The target was a phage-related protein from Bartonella, or possibly one domain of it. The site lay across helical, strand and loop residues in the middle of the chain, and the binder was a nanobody of 119 residues.

Target sequence: MPSKIPWTRLDASEWMNEVSYLSPTEKCIYVMLWFQMLYTGEPLVSDLKALALYVGYPVKTFIKALDLLLLKNKMIILEDGRLWNLDVESELNESKEKSEAASKAANSRWHKKVKMTLII

Starting nanobody: QVQLVESGGGLVQAGGSLRLSCGASGTGIRVLTWGWYRQASGKQRELVASIDTEGDTIYADSVKGRFTISRDNAKNTVYLQMNSLKPEDTAVYYCKANVIRRNRLGPYWGQGTQVTVSS

Residues were numbered sequentially along each chain, not by an antibody scheme. Every structure and binding outcome here came from a prediction, not a measurement.

The site comprised target V45 to K49, a helical face between I63 and L71, and strand and loop residues between I77 and L83. In the starting model, the binder's CDR1 lay against target I63 and D67, its CDR2 reached K64 and L71, and its CDR3 extended from D47 across to I77. Each design was made from the template, the best sequence so far, and compared with it.

E54D+D56E+R104Y was built from the starting template. Binder E54 in CDR2 had formed a salt bridge with target K64, D56 had no consistent contact, and R104 in CDR3 had rested against target D47. The design was predicted to be the weaker binder. D54 kept the salt bridge, E56 stayed clear of the target, and Y104 covered target S46 and D47. Binder N103 lost a hydrogen bond to the backbone of target L48, which may have contributed, although no single mutation could be blamed.

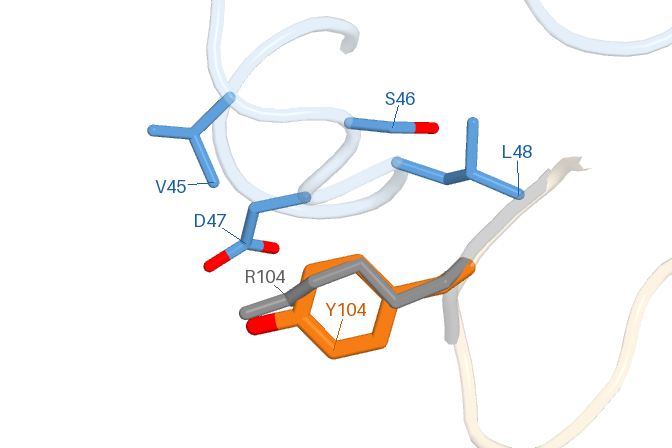
R104Y beside target V45, S46, D47 and L48, with the old side chain in gray, the new one in orange and target residues in blue. These views use one predicted model apiece and draw its polar contacts as dashes; some don't hold up in repeat predictions, and the text doesn't count them.

E54Q+N98R+N103Q changed the partner of target K64 and two CDR3 asparagines. Binder N98 had only grazed target D67 and L70, whereas N103 had hydrogen-bonded to target D47 and to the backbone of L48 and K49. The combination was predicted to weaken binding greatly. No reliable pose emerged. Lengthening the closely fitted side chain at 103 was one plausible cause.

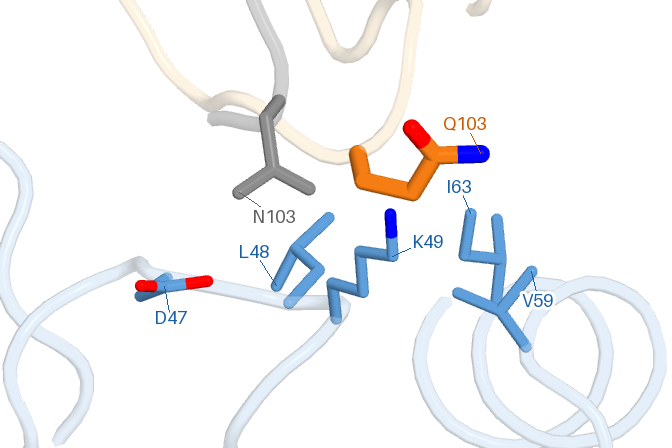
N103Q with target D47, L48, K49, V59 and I63.

N98S+R104Y+P107Y altered three CDR3 residues: N98 near target D67 and L70, R104 on target D47, and P107 on target I77. Next to the template, it was expected to bind far worse. Its placement on the target was uncertain. Losing the proline might have loosened the loop, but that mutation was not isolated.

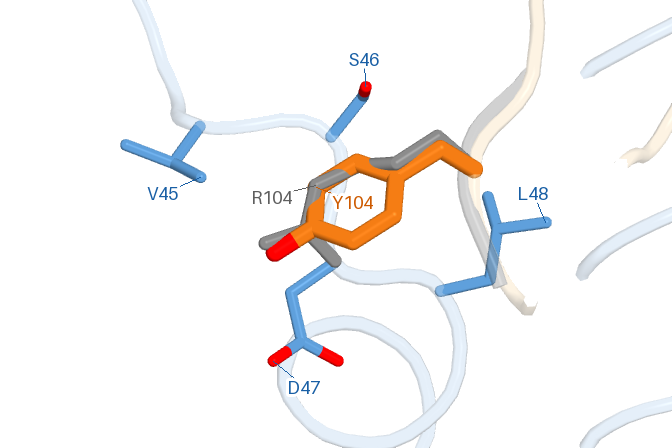
R104Y with target V45, S46, D47 and L48.

T53A trimmed a CDR2 residue that had no lasting contact with the target. In the model, the change seemed to hurt. A53 made no contact either, and distant binder R104 came away from target D47. The local contacts did not explain the result.

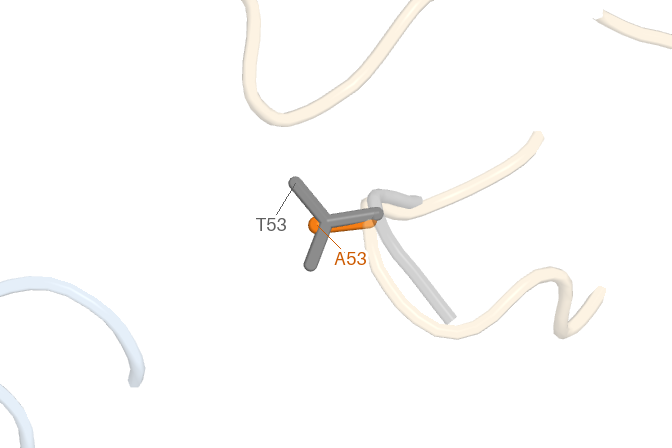
T53A, with no target residue near enough to be drawn.

N98H put a ring where the asparagine had brushed target D67 and L70. Predicted affinity stayed about level, so the template was kept. H98 hydrogen-bonded to target D67 and leaned on L70. These gains may have been offset by the cost of burying a polar group.

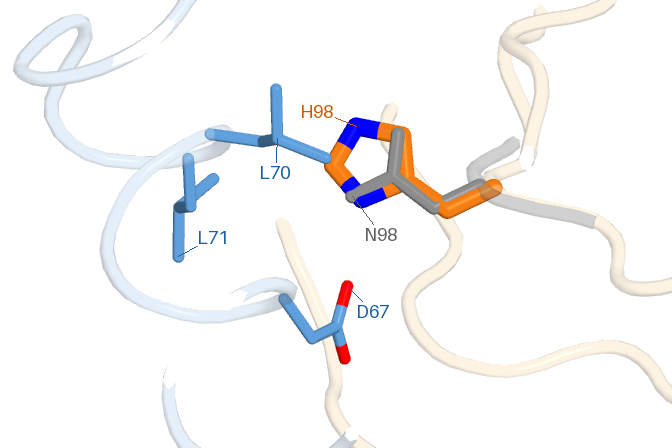
N98H with target D67, L70 and L71.

R104N shortened the side chain that had lain against target D47. Placed in the template, it shifted computed binding unfavorably. N104 only skimmed target S46, D47 and L48, suggesting that the position needed a side chain able to cover this stretch.

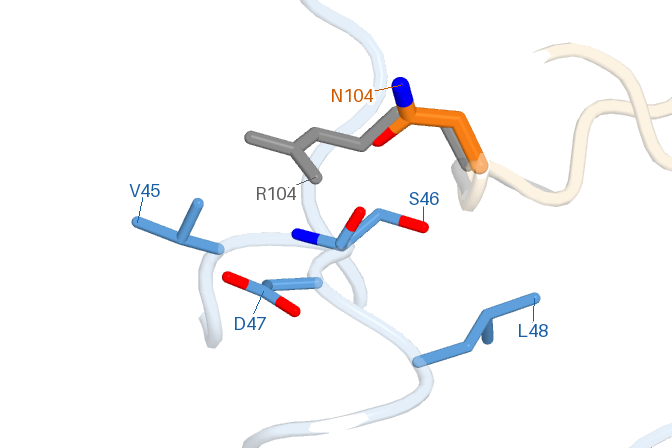
R104N with target V45, S46, D47 and L48.

T33S+E54H+R104K touched all three loops. Binder T33 in CDR1 had hydrogen-bonded to target D67 through both backbone and side chain, E54 had paired with target K64, and R104 had contacted target D47. The design was predicted to be a much weaker binder. S33 kept only the side-chain bond, H54 lay against K64 without a salt bridge, and K104 made just glancing contact with target S46 and L48. Any of these losses could have mattered.

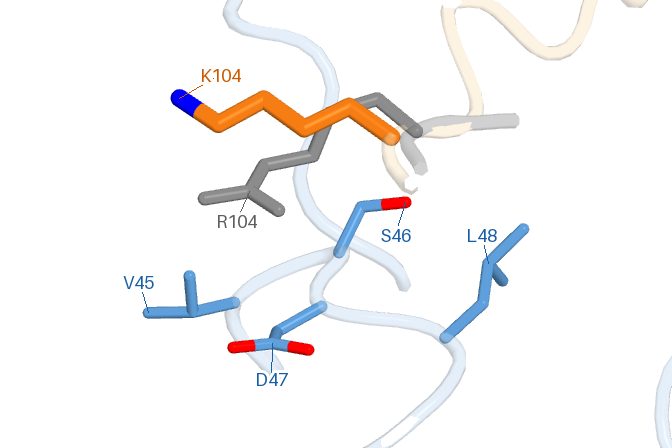
R104K with target V45, S46, D47 and L48.

N103R on its own replaced the asparagine bonded to target D47 and the backbone of L48 and K49. It was predicted to weaken binding sharply. The model could not place the binder reliably. A short amide can meet backbone groups at close range, and a long, charged arginine probably could not reproduce that fit, particularly beside target K49.

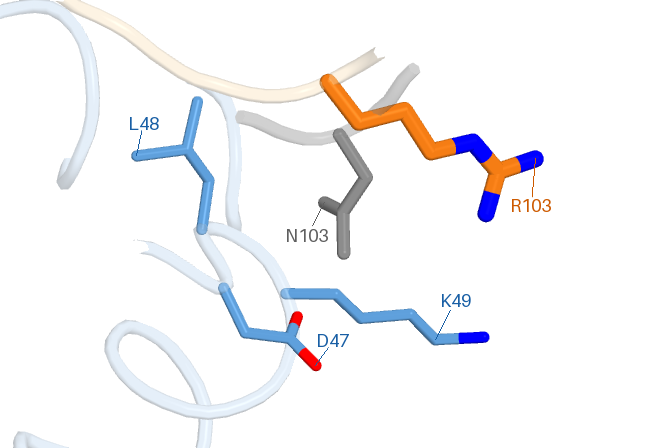
N103R with target D47, L48 and K49.

T33P+I100F+L105P changed the T33 link to target D67 and two hydrophobic CDR3 residues. Binder I100 had sat against target L48 and I63, and L105 against target L66 and I77. Relative to the template, modelled binding was far worse. No dependable pose was found. Proline lacks a backbone NH and restricts loop shape, while phenylalanine needs more room than isoleucine, so each mutation was suspect.

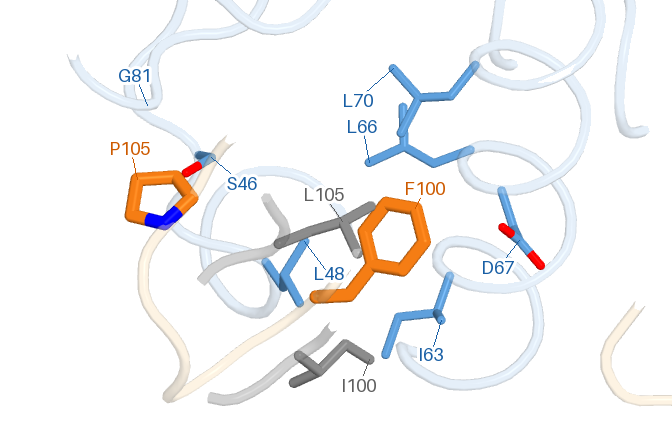
L105P and I100F, overlaid on the template's pose, with target L48, I63, L66, D67 and L70.

T33S+L105R+P107D again altered the T33 link to target D67, along with L105 on target L66 and I77 and P107 on I77. The changes seemed to hurt predicted binding badly. The pose was again unresolved. Two charges facing a hydrophobic patch offered a likely, though unproven, explanation.

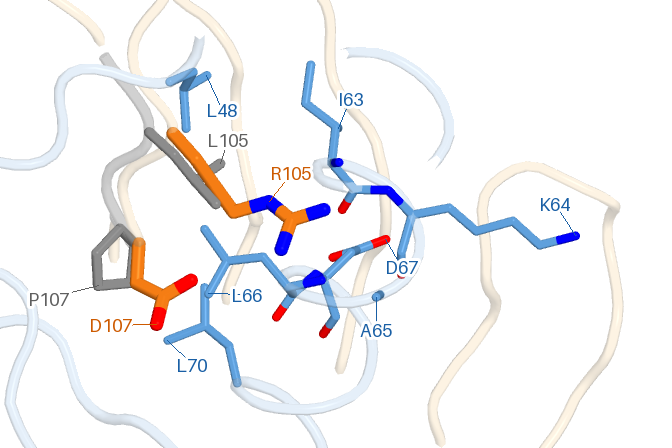
L105R and P107D, overlaid on the template's pose, with target L48, I63, L66, D67 and L70.

E54Q alone removed the charge that had formed the salt bridge with target K64. Predicted affinity rose, and this design became the template. Q54 had only faint contact with target K64 and D67, but binder T53 now lay against D67 and hydrogen-bonded to it through its backbone. Binder L32 lost contact with D67, and binder D52 came close to that like charge. Removing one acid from an acidic CDR2 probably let the loop approach D67, which outweighed the salt bridge.

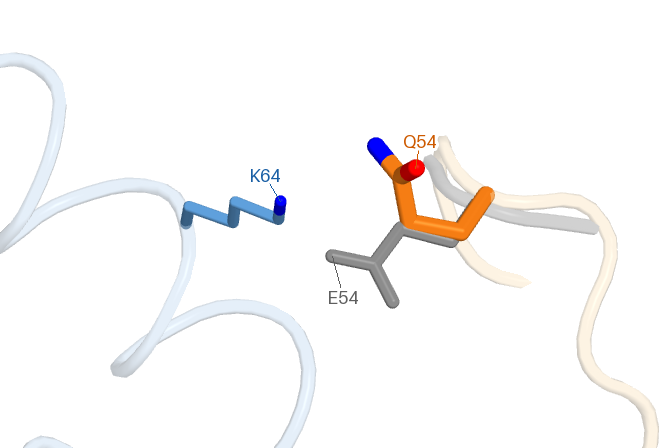
E54Q with target K64, the old binder overlaid on the new pose.

T33Y+D52E+D56V was made on this template. Binder T33 had hydrogen-bonded to target D67, D52 had lain against target D67 and L71, and D56 had brushed target L68 and L71. The combination shifted computed binding unfavorably. All three new side chains touched L71, and E52 also reached L68, but its charge remained near D67. The side-chain bond from 33 disappeared, as did the packing of binder T53 on D67 and a bond from binder W109 to target E79. Contact with the leucines apparently did not repay these losses.

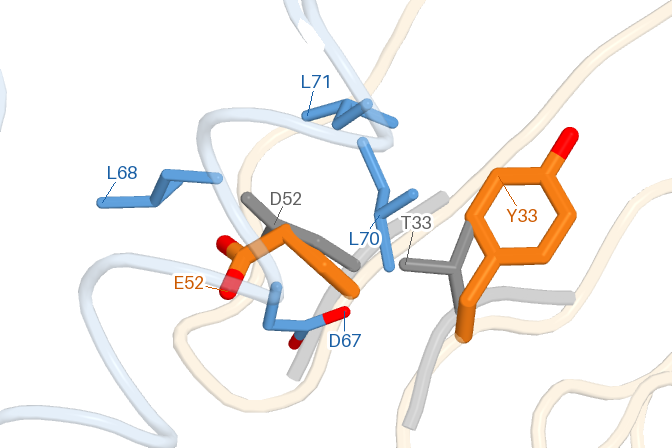
D52E and T33Y with target D67, L68, L70 and L71.

L105K replaced a leucine that, in this template, rested on target I77 and made a backbone hydrogen bond to target S46. The design was predicted to be by far the weaker binder. It had no trustworthy pose. Together with the proline and arginine designs, this suggested that the hydrophobic surface around I77 needed a matching aliphatic side chain.

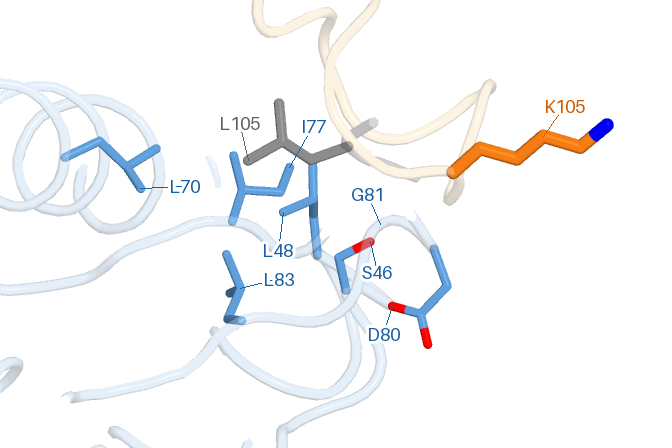
L105K, overlaid on the template's pose, with target S46, L48, L70, I77 and L83.

T53A+I58V+R104Y changed two CDR2 residues and one in CDR3. Binder T53 had bonded to target D67 through backbone and side chain, I58 had contacted target L71 and K72, and R104 now had a salt bridge with target D47. The set was predicted to strengthen binding and became the template. A53 kept the backbone bond, V58 stayed on L71, Y104 spread across target V45, S46 and D47, and binder L32 regained D67. The ring's broader coverage may have helped, but credit could not be assigned. T53A and R104Y had both appeared in designs predicted to be weaker, so their effects could depend on context.

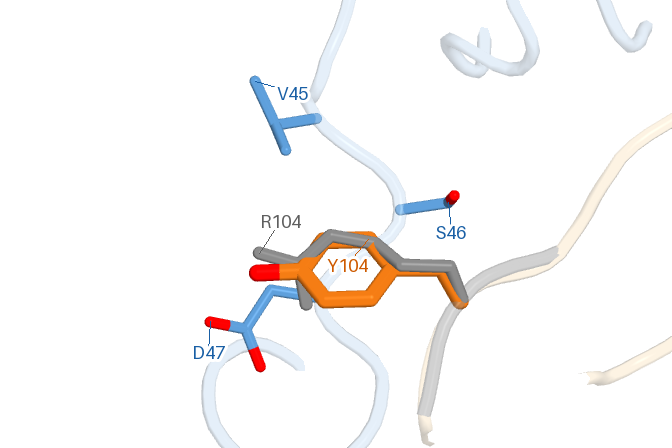
R104Y with target V45, S46 and D47.

Q54E restored the original acid where the glutamine now lay against target K64. Next to the template, the design was expected to bind far worse. E54 formed no steady contact, and binder T33 and A53 both lost their backbone bonds to target D67. Binder D52 moved away from D67, while L105 picked up target L48. This supported the inference that a negative charge at 54 kept CDR2 off the helix.

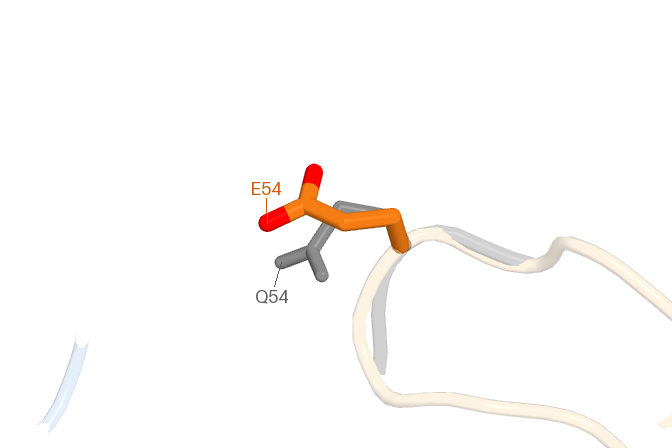
Q54E, the old binder overlaid on the new pose, with no target residue near enough to be drawn.

D52A removed a CDR2 carboxylate that had touched target L71 and sat close to target D67. The change seemed to help predicted binding and was carried into the template. A52 only lightly touched target D67, L68 and L71, while binder D56 settled against L68. The gain probably came mainly from relieving repulsion between two acids.

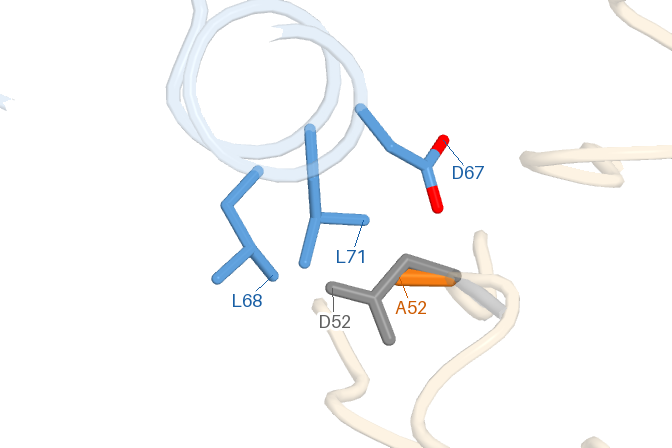
D52A with target D67, L68 and L71.

R30K+N98D+N103S changed binder R30 in CDR1, which had grazed target I63, and N98, which had grazed target L70 and I77. It also replaced N103, still bonded to target D47, L48 and K49. Predicted affinity fell steeply. K30 had no consistent contact and D98 remained peripheral. S103 kept the backbone pairing with L48 and contact with K49, but lost the bonds to D47 and the K49 backbone. Binder T33 lost its backbone bond to target D67, and Y104 left target V45. New bonds from binder Q54 to D67 and Y104 to D47 apparently did not compensate. The shorter residue at 103 was a likely contributor, though not isolated.

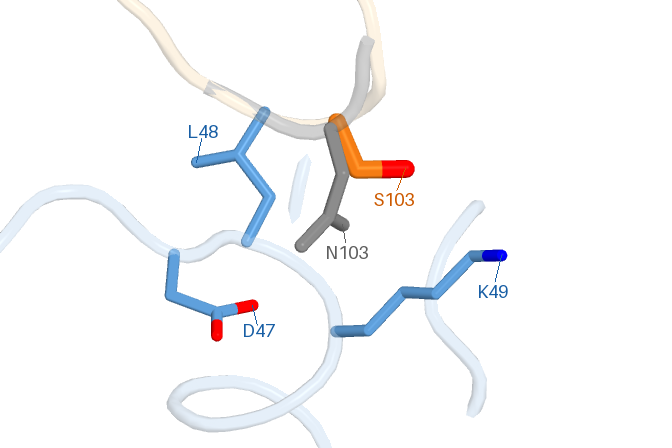
N103S with target D47, L48 and K49.

The best design overall carried D52A+T53A+E54Q+I58V+R104Y. It had a confidently modelled interface and was predicted to bind far better than the starting nanobody.

Final sequence: QVQLVESGGGLVQAGGSLRLSCGASGTGIRVLTWGWYRQASGKQRELVASIAAQGDTVYADSVKGRFTISRDNAKNTVYLQMNSLKPEDTAVYYCKANVIRRNYLGPYWGQGTQVTVSS

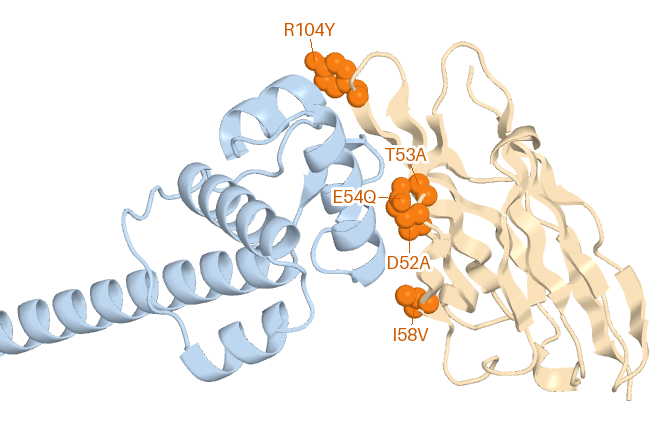
The whole final complex, with the target in pale blue, the binder in pale orange and side chains that differ from the start as orange spheres.

Overall, the predictions favored a CDR3 that kept asparagine at 103 for target D47 and the backbone of L48 and K49, and leucine at 105 against target I77. Binder I100, on target L48 and I63, and P107, on target I77 and E79, completed the hydrophobic contact, although neither was varied alone. Position 104 appeared to need a large side chain over target V45 to D47, with tyrosine serving in the best design.

Along the helix, the predictions favored hydrogen bonds to target D67 from binder T33 and the backbone of 53, flanked by L32 on target I63 and V58 on target L71. They also favored a small, uncharged residue at 52 and a neutral glutamine at 54. The features to avoid were acids at those two positions, even one able to pair with target K64, a charge at 105, a short side chain at 104, and replacement of N103.